The target is 3-hydroxylacyl-ACP dehydratase from Kushneria.

Target sequence: MASLVPHQGPMCLLDHVVNADERHIVAAVISSSNSLFADERGIPVQVALEWMAQASAAWSTLQPREGGTPRQGMLLGARRFEANIDHLALDQPLEVRVSVDTVADSGLGTFEGVLYRAGNTCENDWLAKATLSVLQTPTDA

Starting minibinder: MRIEFLSFNRFVVSQKTDDPEEIKYMYRDARSLGRIFAKMYGYKRVKIKAKRDKDGTVKFYVTLQ

Folding the sequences together gives this model.
Amino acid sequence: MASLVPHQGPMCLLDHVVNADERHIVAAVISSSNSLFADERGIPVQVALEWMAQASAAWSTLQPREGGTPRQGMLLGARRFEANIDHLALDQPLEVRVSVDTVADSGLGTFEGVLYRAGNTCENDWLAKATLSVLQTPTDA
Amino acid sequence: MRIEFLSFNRFVVSQKTDDPEEIKYMYRDARSLGRIFAKMYGYKRVKIKAKRDKDGTVKFYVTLQ
């Protein structure tokens, strides 16, 4: 949902929020909506870094606060990026799960992101993961 | 492997490694991320420069322009 992810990139890459709470968000991705990034083998798994960043921004927007202003996330970096797959099928339903480590008053946050196939129940069946540093700021719409 | 944005249009992929296969995968990841971000933010070119620090850290600097 573009209204829940005001990331300043050219487009929202997430489909919808599956669930969220004060420390966690799950967002759905339908790979075919990301066809811009596809090559002959599918969508390069590295797109998941941006999916994780957008999910962290959606999480930030959903947190209770006065005004309820949407937040945007600027990806500052990632550590321990790992992938179990090189490319993702264009029509494969996926979920990105982001857990909050810390968020400072400045808006600087550290998040743990993991990409799964939609409906996955086994933690060891991850497709990609990373620790992200994201700056969360209000959008002035 | 670490990815760090140095500015709006420039990031570095870094890892301390002597393994040529790991370095090959680092380059692949740097190139893939560069192409993804260029498409996302409307840049036309991806420029990559490689460097090895004296502590053994391999770096790929990616510039979008």

All structures and changes in binding described here were computed predictions, not measurements.

## Mutant 1: Ile3 and Ser32

The first mutant had valine in place of Ile3 and glutamine in place of Ser32. Ile3 had touched and backbone-bonded to target Ala78, while Ser32 hydrogen-bonded to target Gln46. It ranked about level with the starting design, which remained the current lead. Val3 kept only the backbone bond, and Gln32 traded its hydrogen bond for contact with target Pro44, so losses and gains may have balanced.

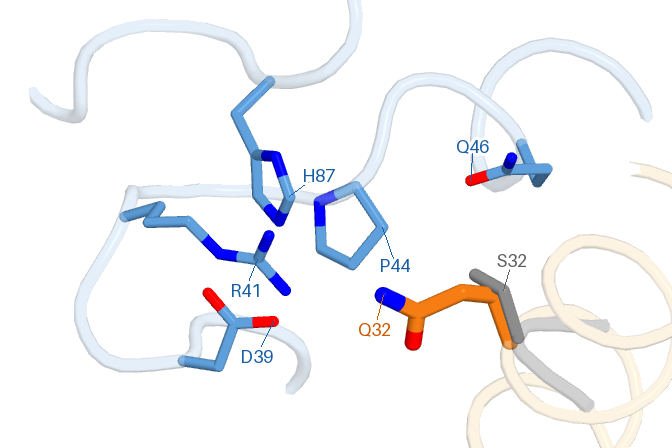
Glutamine (orange) in place of Ser32 (gray), with target residues including Pro44 and Gln46 in blue. The close-ups each come from a single predicted structure, whose polar contacts are dashed; the description keeps to bonds found in a majority of the models.

## Mutant 2: Ser32

Aspartate went in place of Ser32, the helix residue bonded to target Gln46. The result ranked far worse, and no reliable complex was predicted. A negative charge was probably hard to accommodate here.

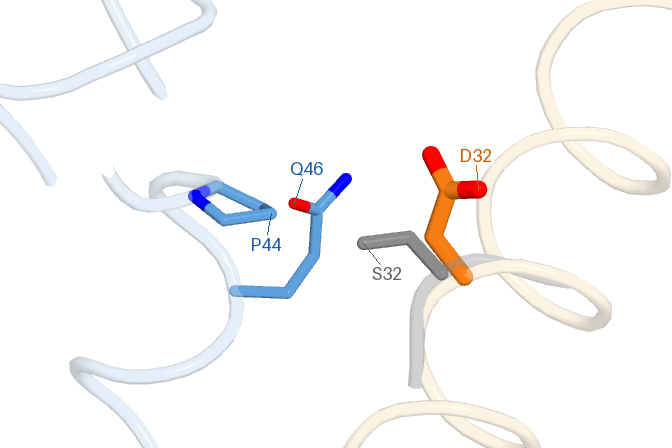
Aspartate in place of Ser32, beside target Pro44 and Gln46.

## Mutant 3: Ile3

Tryptophan was put in place of Ile3, which lay against target Ala78. This mutant ranked lower. Trp3 reached target Gln46 but lost the backbone bond to Ala78, and contacts elsewhere slipped. The large ring likely disturbed the pairing of binder and target strands.

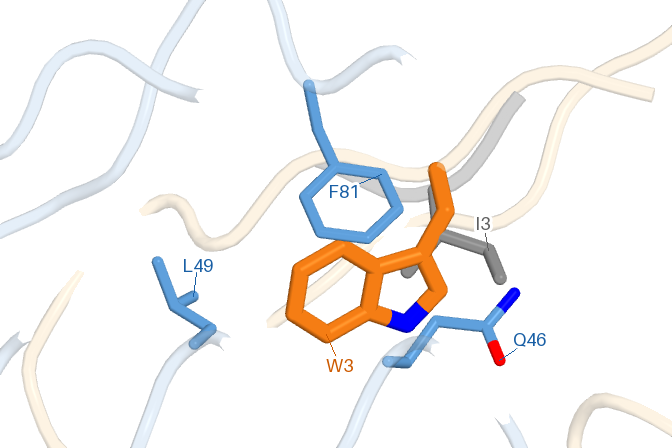
Tryptophan in place of Ile3 near target Gln46, Leu49 and Phe81, with the old binder laid onto the new pose.

## Mutant 4: Ile3 and Lys39

Arginine went in place of both Ile3, beside target Ala78, and Lys39, which touched target Leu36 and Phe37. The pair ranked far lower and gave no dependable pose. Burying a charge at position 3 was a plausible cause, though the two effects were not separated.

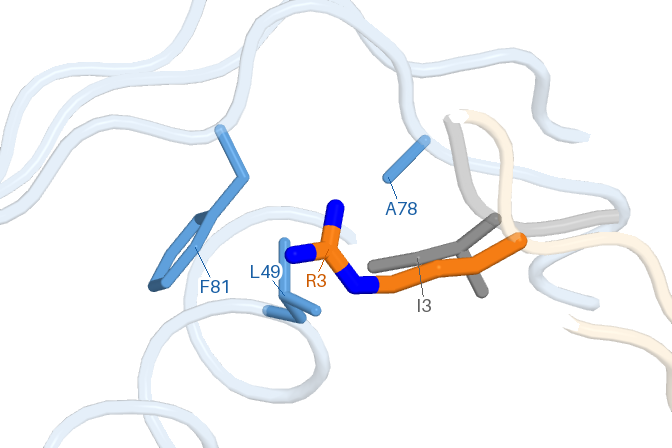
Arginine in place of Ile3, with target Leu49, Ala78 and Phe81.

## Mutant 5: Arg28

This mutant carried leucine in place of Arg28, a salt-bridge partner of target Asp86. Its rank was essentially unchanged, and the current lead stayed. Leu28 made no lasting target contact, suggesting that the bridge contributed little, as is common when water competes for the charges.

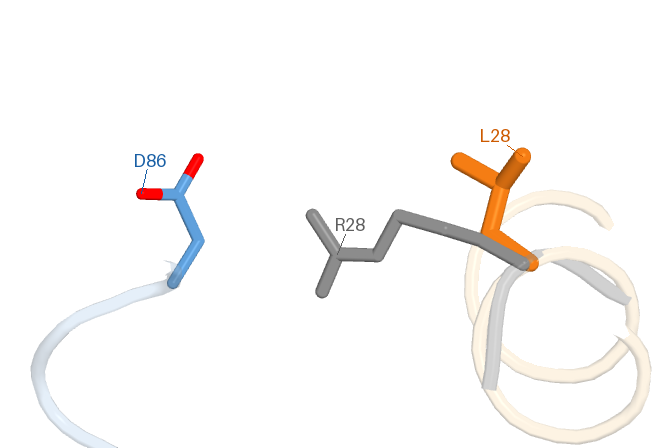
Leucine in place of Arg28, near target Asp86.

## Mutant 6: Phe5 and Leu33

Serine in place of Phe5 came with lysine in place of Leu33. Phe5 had rested on target Leu75 and Leu76, and Leu33 on target Gln46 and Leu49. The mutant ranked far worse and could not be placed confidently. Both substitutions put polar groups against target leucines, so either could have been responsible.

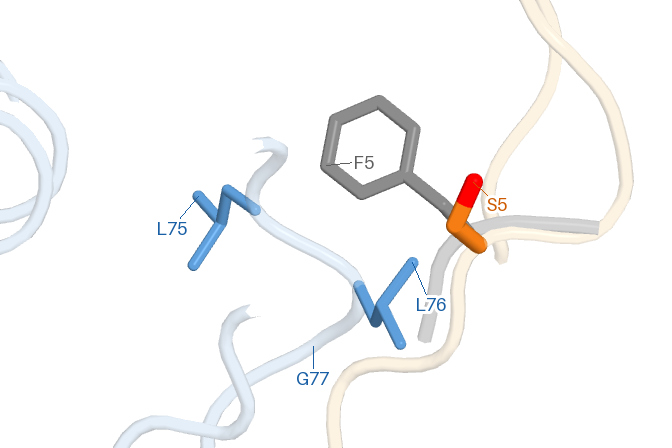
Serine in place of Phe5 near target Leu75 and Leu76, with the mutant laid onto the earlier pose.

## Mutant 7: Phe5

Tyrosine in place of Phe5 added a hydroxyl to the ring lying on target Leu75 and Leu76. It ranked worse. The packing and the backbone bond to Leu76 both survived, so the contacts did not explain the drop. Perhaps the hydroxyl was costly to shield from water.

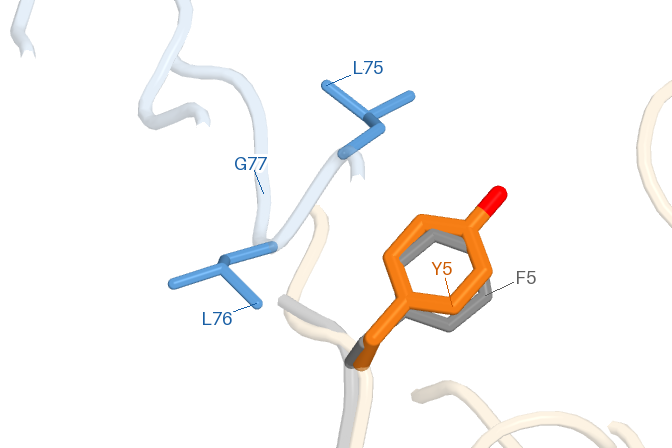
Tyrosine in place of Phe5, beside target Leu75, Leu76 and Gly77.

## Mutant 8: Phe5 and Lys39

Methionine went in place of Phe5, on target Leu75 and Leu76, and tyrosine in place of Lys39, on target Leu36 and Phe37. Together they ranked far lower, with no trustworthy bound structure. Flexible methionine may have replaced a flat ring poorly, but the tyrosine could also have mattered.

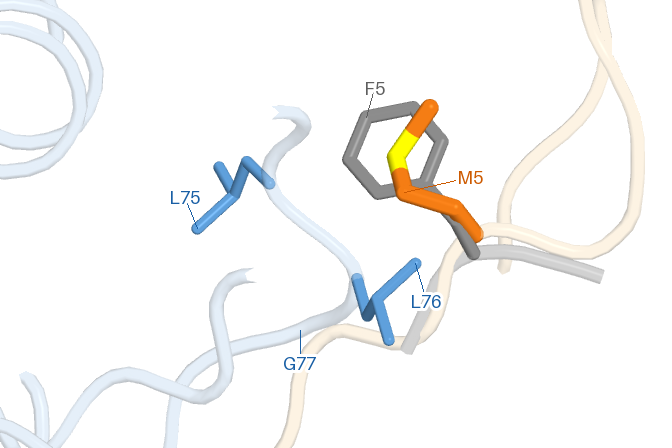
Methionine in place of Phe5, with target Leu75, Leu76 and Gly77.

## Mutant 9: Glu4 and Tyr41

Lysine in place of Glu4 was paired with arginine in place of Tyr41. Glu4 had only grazed target Leu76 and Gly77, whereas Tyr41 leaned on target Gly9 and Pro10. This mutant ranked better and became the current lead, carrying both substitutions forward.

Neither new residue touched the target much. However, binder Phe37 now met target Leu75, and binder Met40 reached target Met11 and Leu13, although binder Leu33 left target Leu49. The benefit may have come indirectly through this nonpolar packing, and neither substitution could be credited alone.

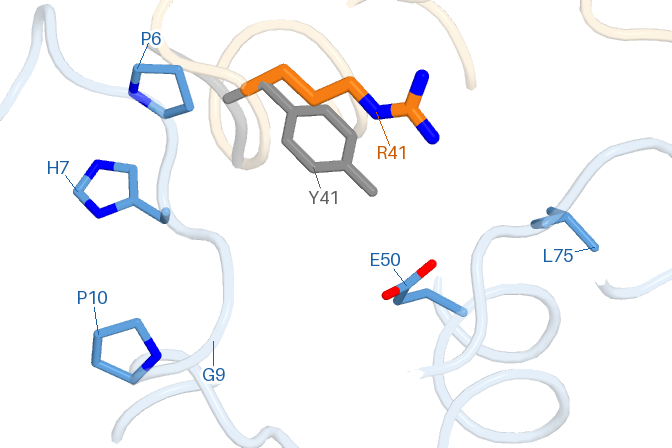
Arginine in place of Tyr41, with target residues including Gly9, Pro10, Glu50 and Leu75.

## Mutant 10: Ile3 and Arg41

Lysine went in place of both Ile3, the partner of target Ala78, and Arg41, which brushed target Leu75. Against the new lead, this ranked far worse. Neither lysine held a contact, and the binder shifted so that its Val12 and Ser14 bonded to Ala78 instead. As in mutant 4, a charge at position 3 may have upset the strand pairing.

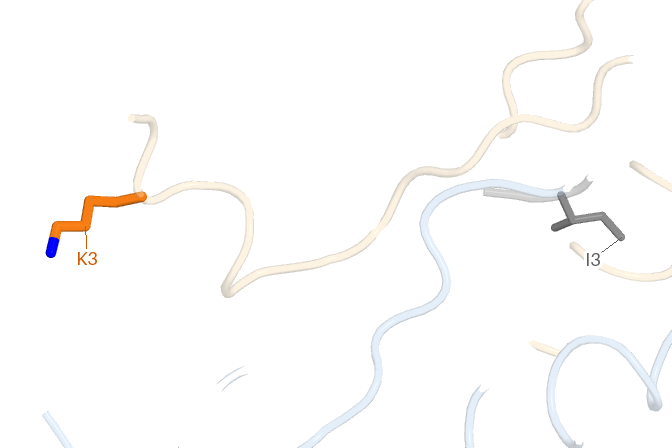
Lysine in place of Ile3, with the old binder laid onto the new pose and no target residue near enough to draw.

## Mutant 11: Phe8 and Ile36

This mutant had proline in place of Phe8, a loop residue with no persistent target contact, and alanine in place of Ile36, which nestled against target Phe37, Gln46 and Val47. It ranked far lower. Ala36 scarcely reached that patch, and binder Ser32 lost its hydrogen bond. Alanine probably left a hydrophobic gap, though proline might also have strained the loop.

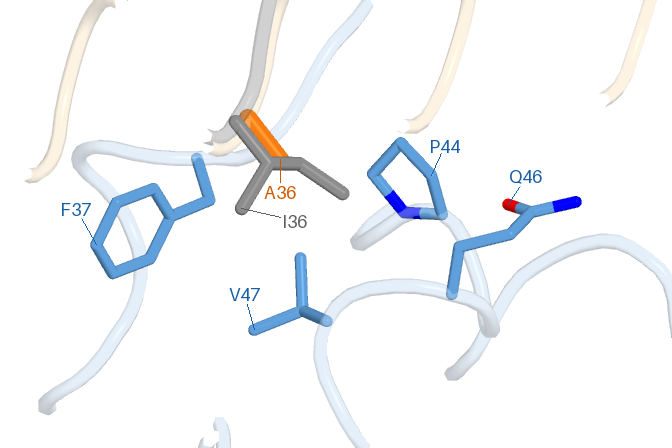
Alanine in place of Ile36, facing target Phe37, Pro44, Gln46 and Val47.

## Mutant 12: Lys4 and Ile36

Serine in place of Lys4 accompanied histidine in place of Ile36. Lys4 had skimmed target Leu76 and Gly77, while Ile36 covered target Phe37, Gln46 and Val47. The combination ranked far worse, and its pose was uncertain. A polar ring likely suited the greasy patch poorly, although histidine was not tested alone.

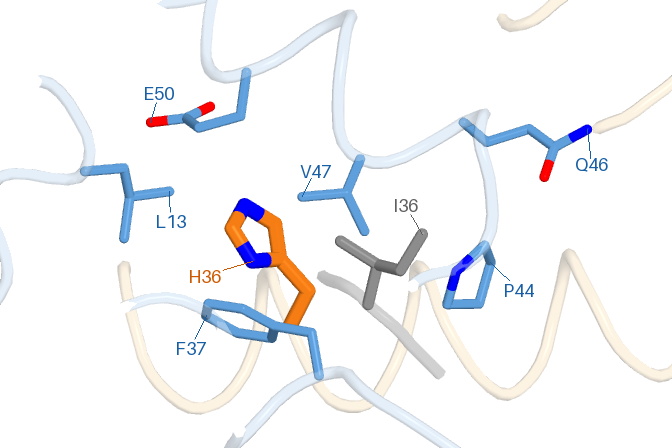
Histidine in place of Ile36, among target residues including Phe37, Gln46 and Val47.

## Mutant 13: Phe5 and Lys39

Tyrosine went in place of Phe5, on target Leu75 and Leu76, and phenylalanine in place of Lys39, which hydrogen-bonded to the backbone of target Leu36. The mutant ranked far below the current lead. Tyr5 lost touch with Leu75, and Phe39 still packed but could not make the hydrogen bond. Tyrosine alone had ranked worse earlier, so the two costs may have added up.

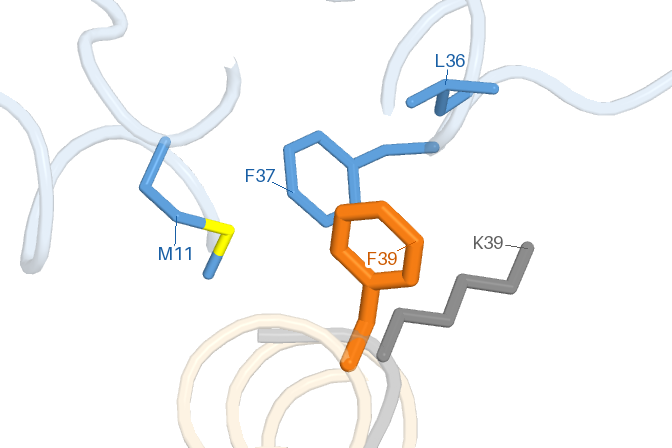
Phenylalanine in place of Lys39, near target Met11, Leu36 and Phe37.

## Mutant 14: Asp29

Glutamate in place of Asp29 lengthened a side chain that hydrogen-bonded to target Gln46. This ranked lower. Glu29 kept the bond and added packing, but binder Ser32 no longer packed against Gln46, binder Met40 left target Leu13, and the salt bridge to target Asp86 broke. The extra length may have nudged the helix.

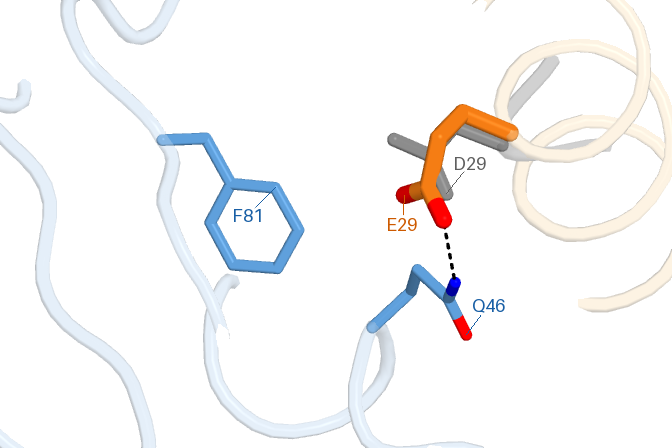
Glutamate in place of Asp29, beside target Gln46 and Phe81.

## Mutant 15: Asp29

Threonine was then put in place of Asp29, the same partner of target Gln46. It ranked higher, and Thr29 joined the current lead. The threonine only grazed target Gln46 and Phe81, but binder Ile3 took over from Met1 against Phe81, and binder Leu33 regained target Leu49. A small, uncharged residue may have let its hydrophobic neighbors settle closer.

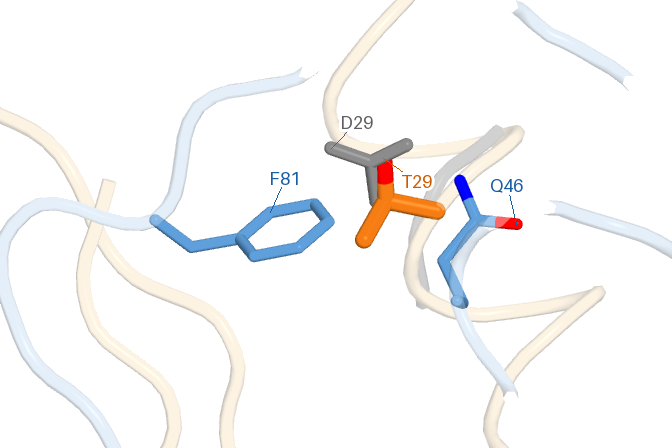
Threonine in place of Asp29, beside target Gln46 and Phe81.

## Mutant 16: Arg2 and Ser32

Aspartate went in place of Arg2, which lay against target Arg79, and asparagine in place of Ser32, bonded to target Gln46. The mutant ranked better, and both substitutions entered the current lead.

Asp2 stayed against Arg79 and added a hydrogen bond to the backbone of target Arg80. Asn32 kept the Gln46 bond while reaching target Pro44, and binder Met1 regained target Phe81. Removing a positive charge beside Arg79 and fitting a compact amide beside Gln46 could both have helped, but their shares remained unknown.

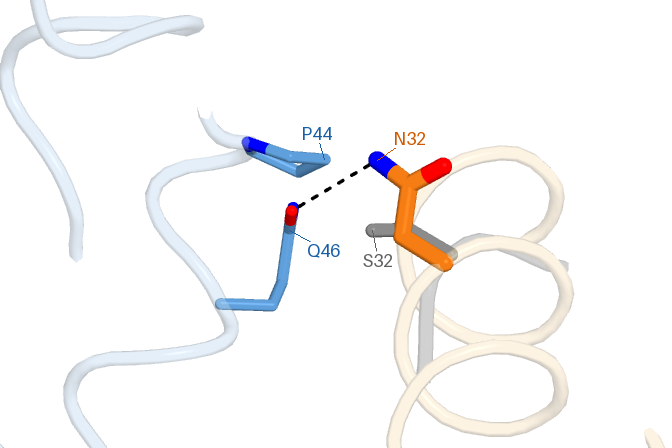
Asparagine in place of Ser32, with target Pro44 and Gln46.

## Mutant 17: Lys39

Arginine was put in place of Lys39, which lay across target Leu36 and Phe37 and bonded to the Leu36 backbone. The two designs ranked about equally, so lysine stayed. Arg39 kept the packing without the bond, suggesting that this bond was dispensable when the side chain remained long and positive.

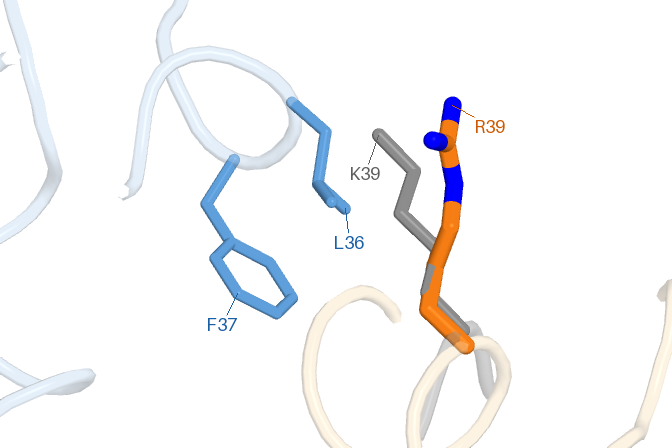
Arginine in place of Lys39, next to target Leu36 and Phe37.

## Mutant 18: Thr29 and Asn32

Leucine in place of Thr29 came with serine in place of Asn32. In the current lead, both old residues hydrogen-bonded to target Gln46. The pair ranked worse. Leu29 touched target Gln46 and Phe81, but both hydrogen bonds vanished, as did packing by binder Met1 and Leu33. Lost polar partners for Gln46, crowding by leucine, or both could have been the cause.

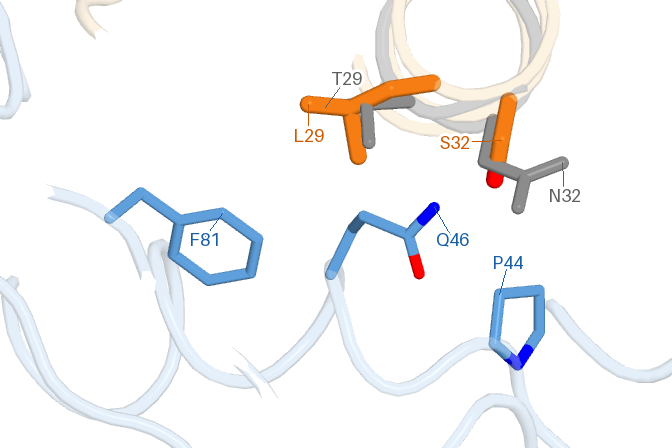
Serine in place of Asn32 and leucine in place of Thr29, near target Pro44, Gln46 and Phe81.

## Mutant 19: Asn32

Aspartate went in place of Asn32, which touched target Pro44 and bonded to target Gln46. This mutant ranked lower. Asp32 kept Pro44, lost Gln46 and sat near target Asp39. Repulsion between the two acids was a likely reason, and would also fit mutant 2.

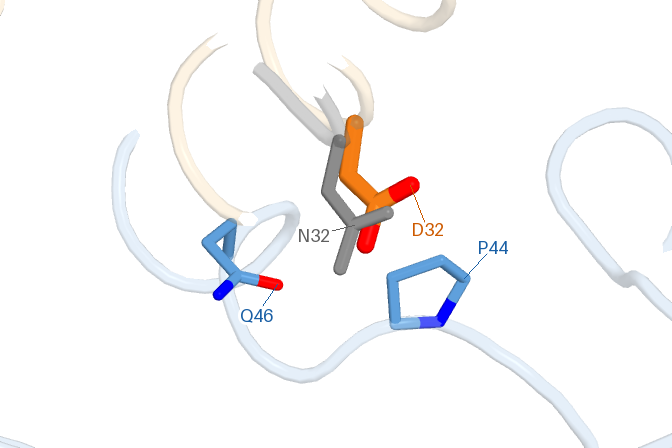
Aspartate in place of Asn32, beside target Pro44 and Gln46.

## The resulting design

Mutant 16 was the best overall, ranking far higher than the start, with a confidently predicted interface. It carried aspartate in place of Arg2, lysine in place of Glu4, threonine in place of Asp29, asparagine in place of Ser32 and arginine in place of Tyr41.

Final sequence: MDIKFLSFNRFVVSQKTDDPEEIKYMYRTARNLGRIFAKMRGYKRVKIKAKRDKDGTVKFYVTLQ

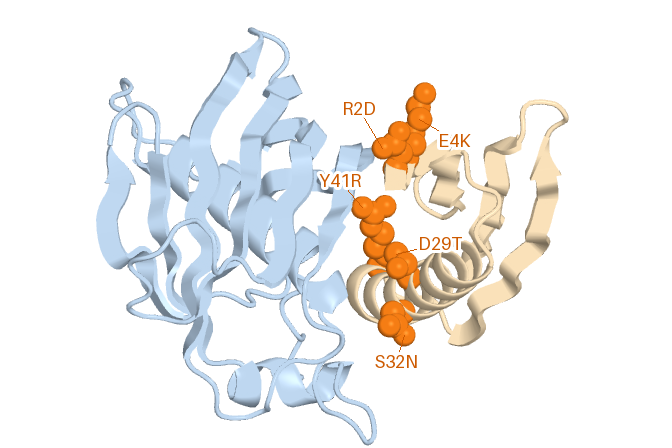
The final complex, with the target pale blue, the binder pale orange and side chains that differ from the start as orange spheres.

## What this target wants

The predictions favor a binder strand paired with the target backbone from Leu76 to Phe81. It needs a modest branched hydrophobic residue at position 3 and prefers phenylalanine at 5. Aspartate at 2 appears to suit target Arg79, though it was never tested alone.

On the binder helix, the predictions favor hydrophobic Leu33, Ile36, Phe37 and Met40, with compact, neutral hydrogen-bonding residues at 29 and 32 around target Gln46. Lysine or arginine serves at binder position 39, and the salt bridge from position 28 seems optional. Binder Lys4 and Arg41 are supported only as a pair.

The substitutions to avoid are tryptophan at 3, tyrosine at 5, and acids at 29 or 32. Double mutants also warn, less certainly, against positive charge at 3 or 33, loss of the ring at 5, a small or polar residue at 36, and an aromatic one at 39.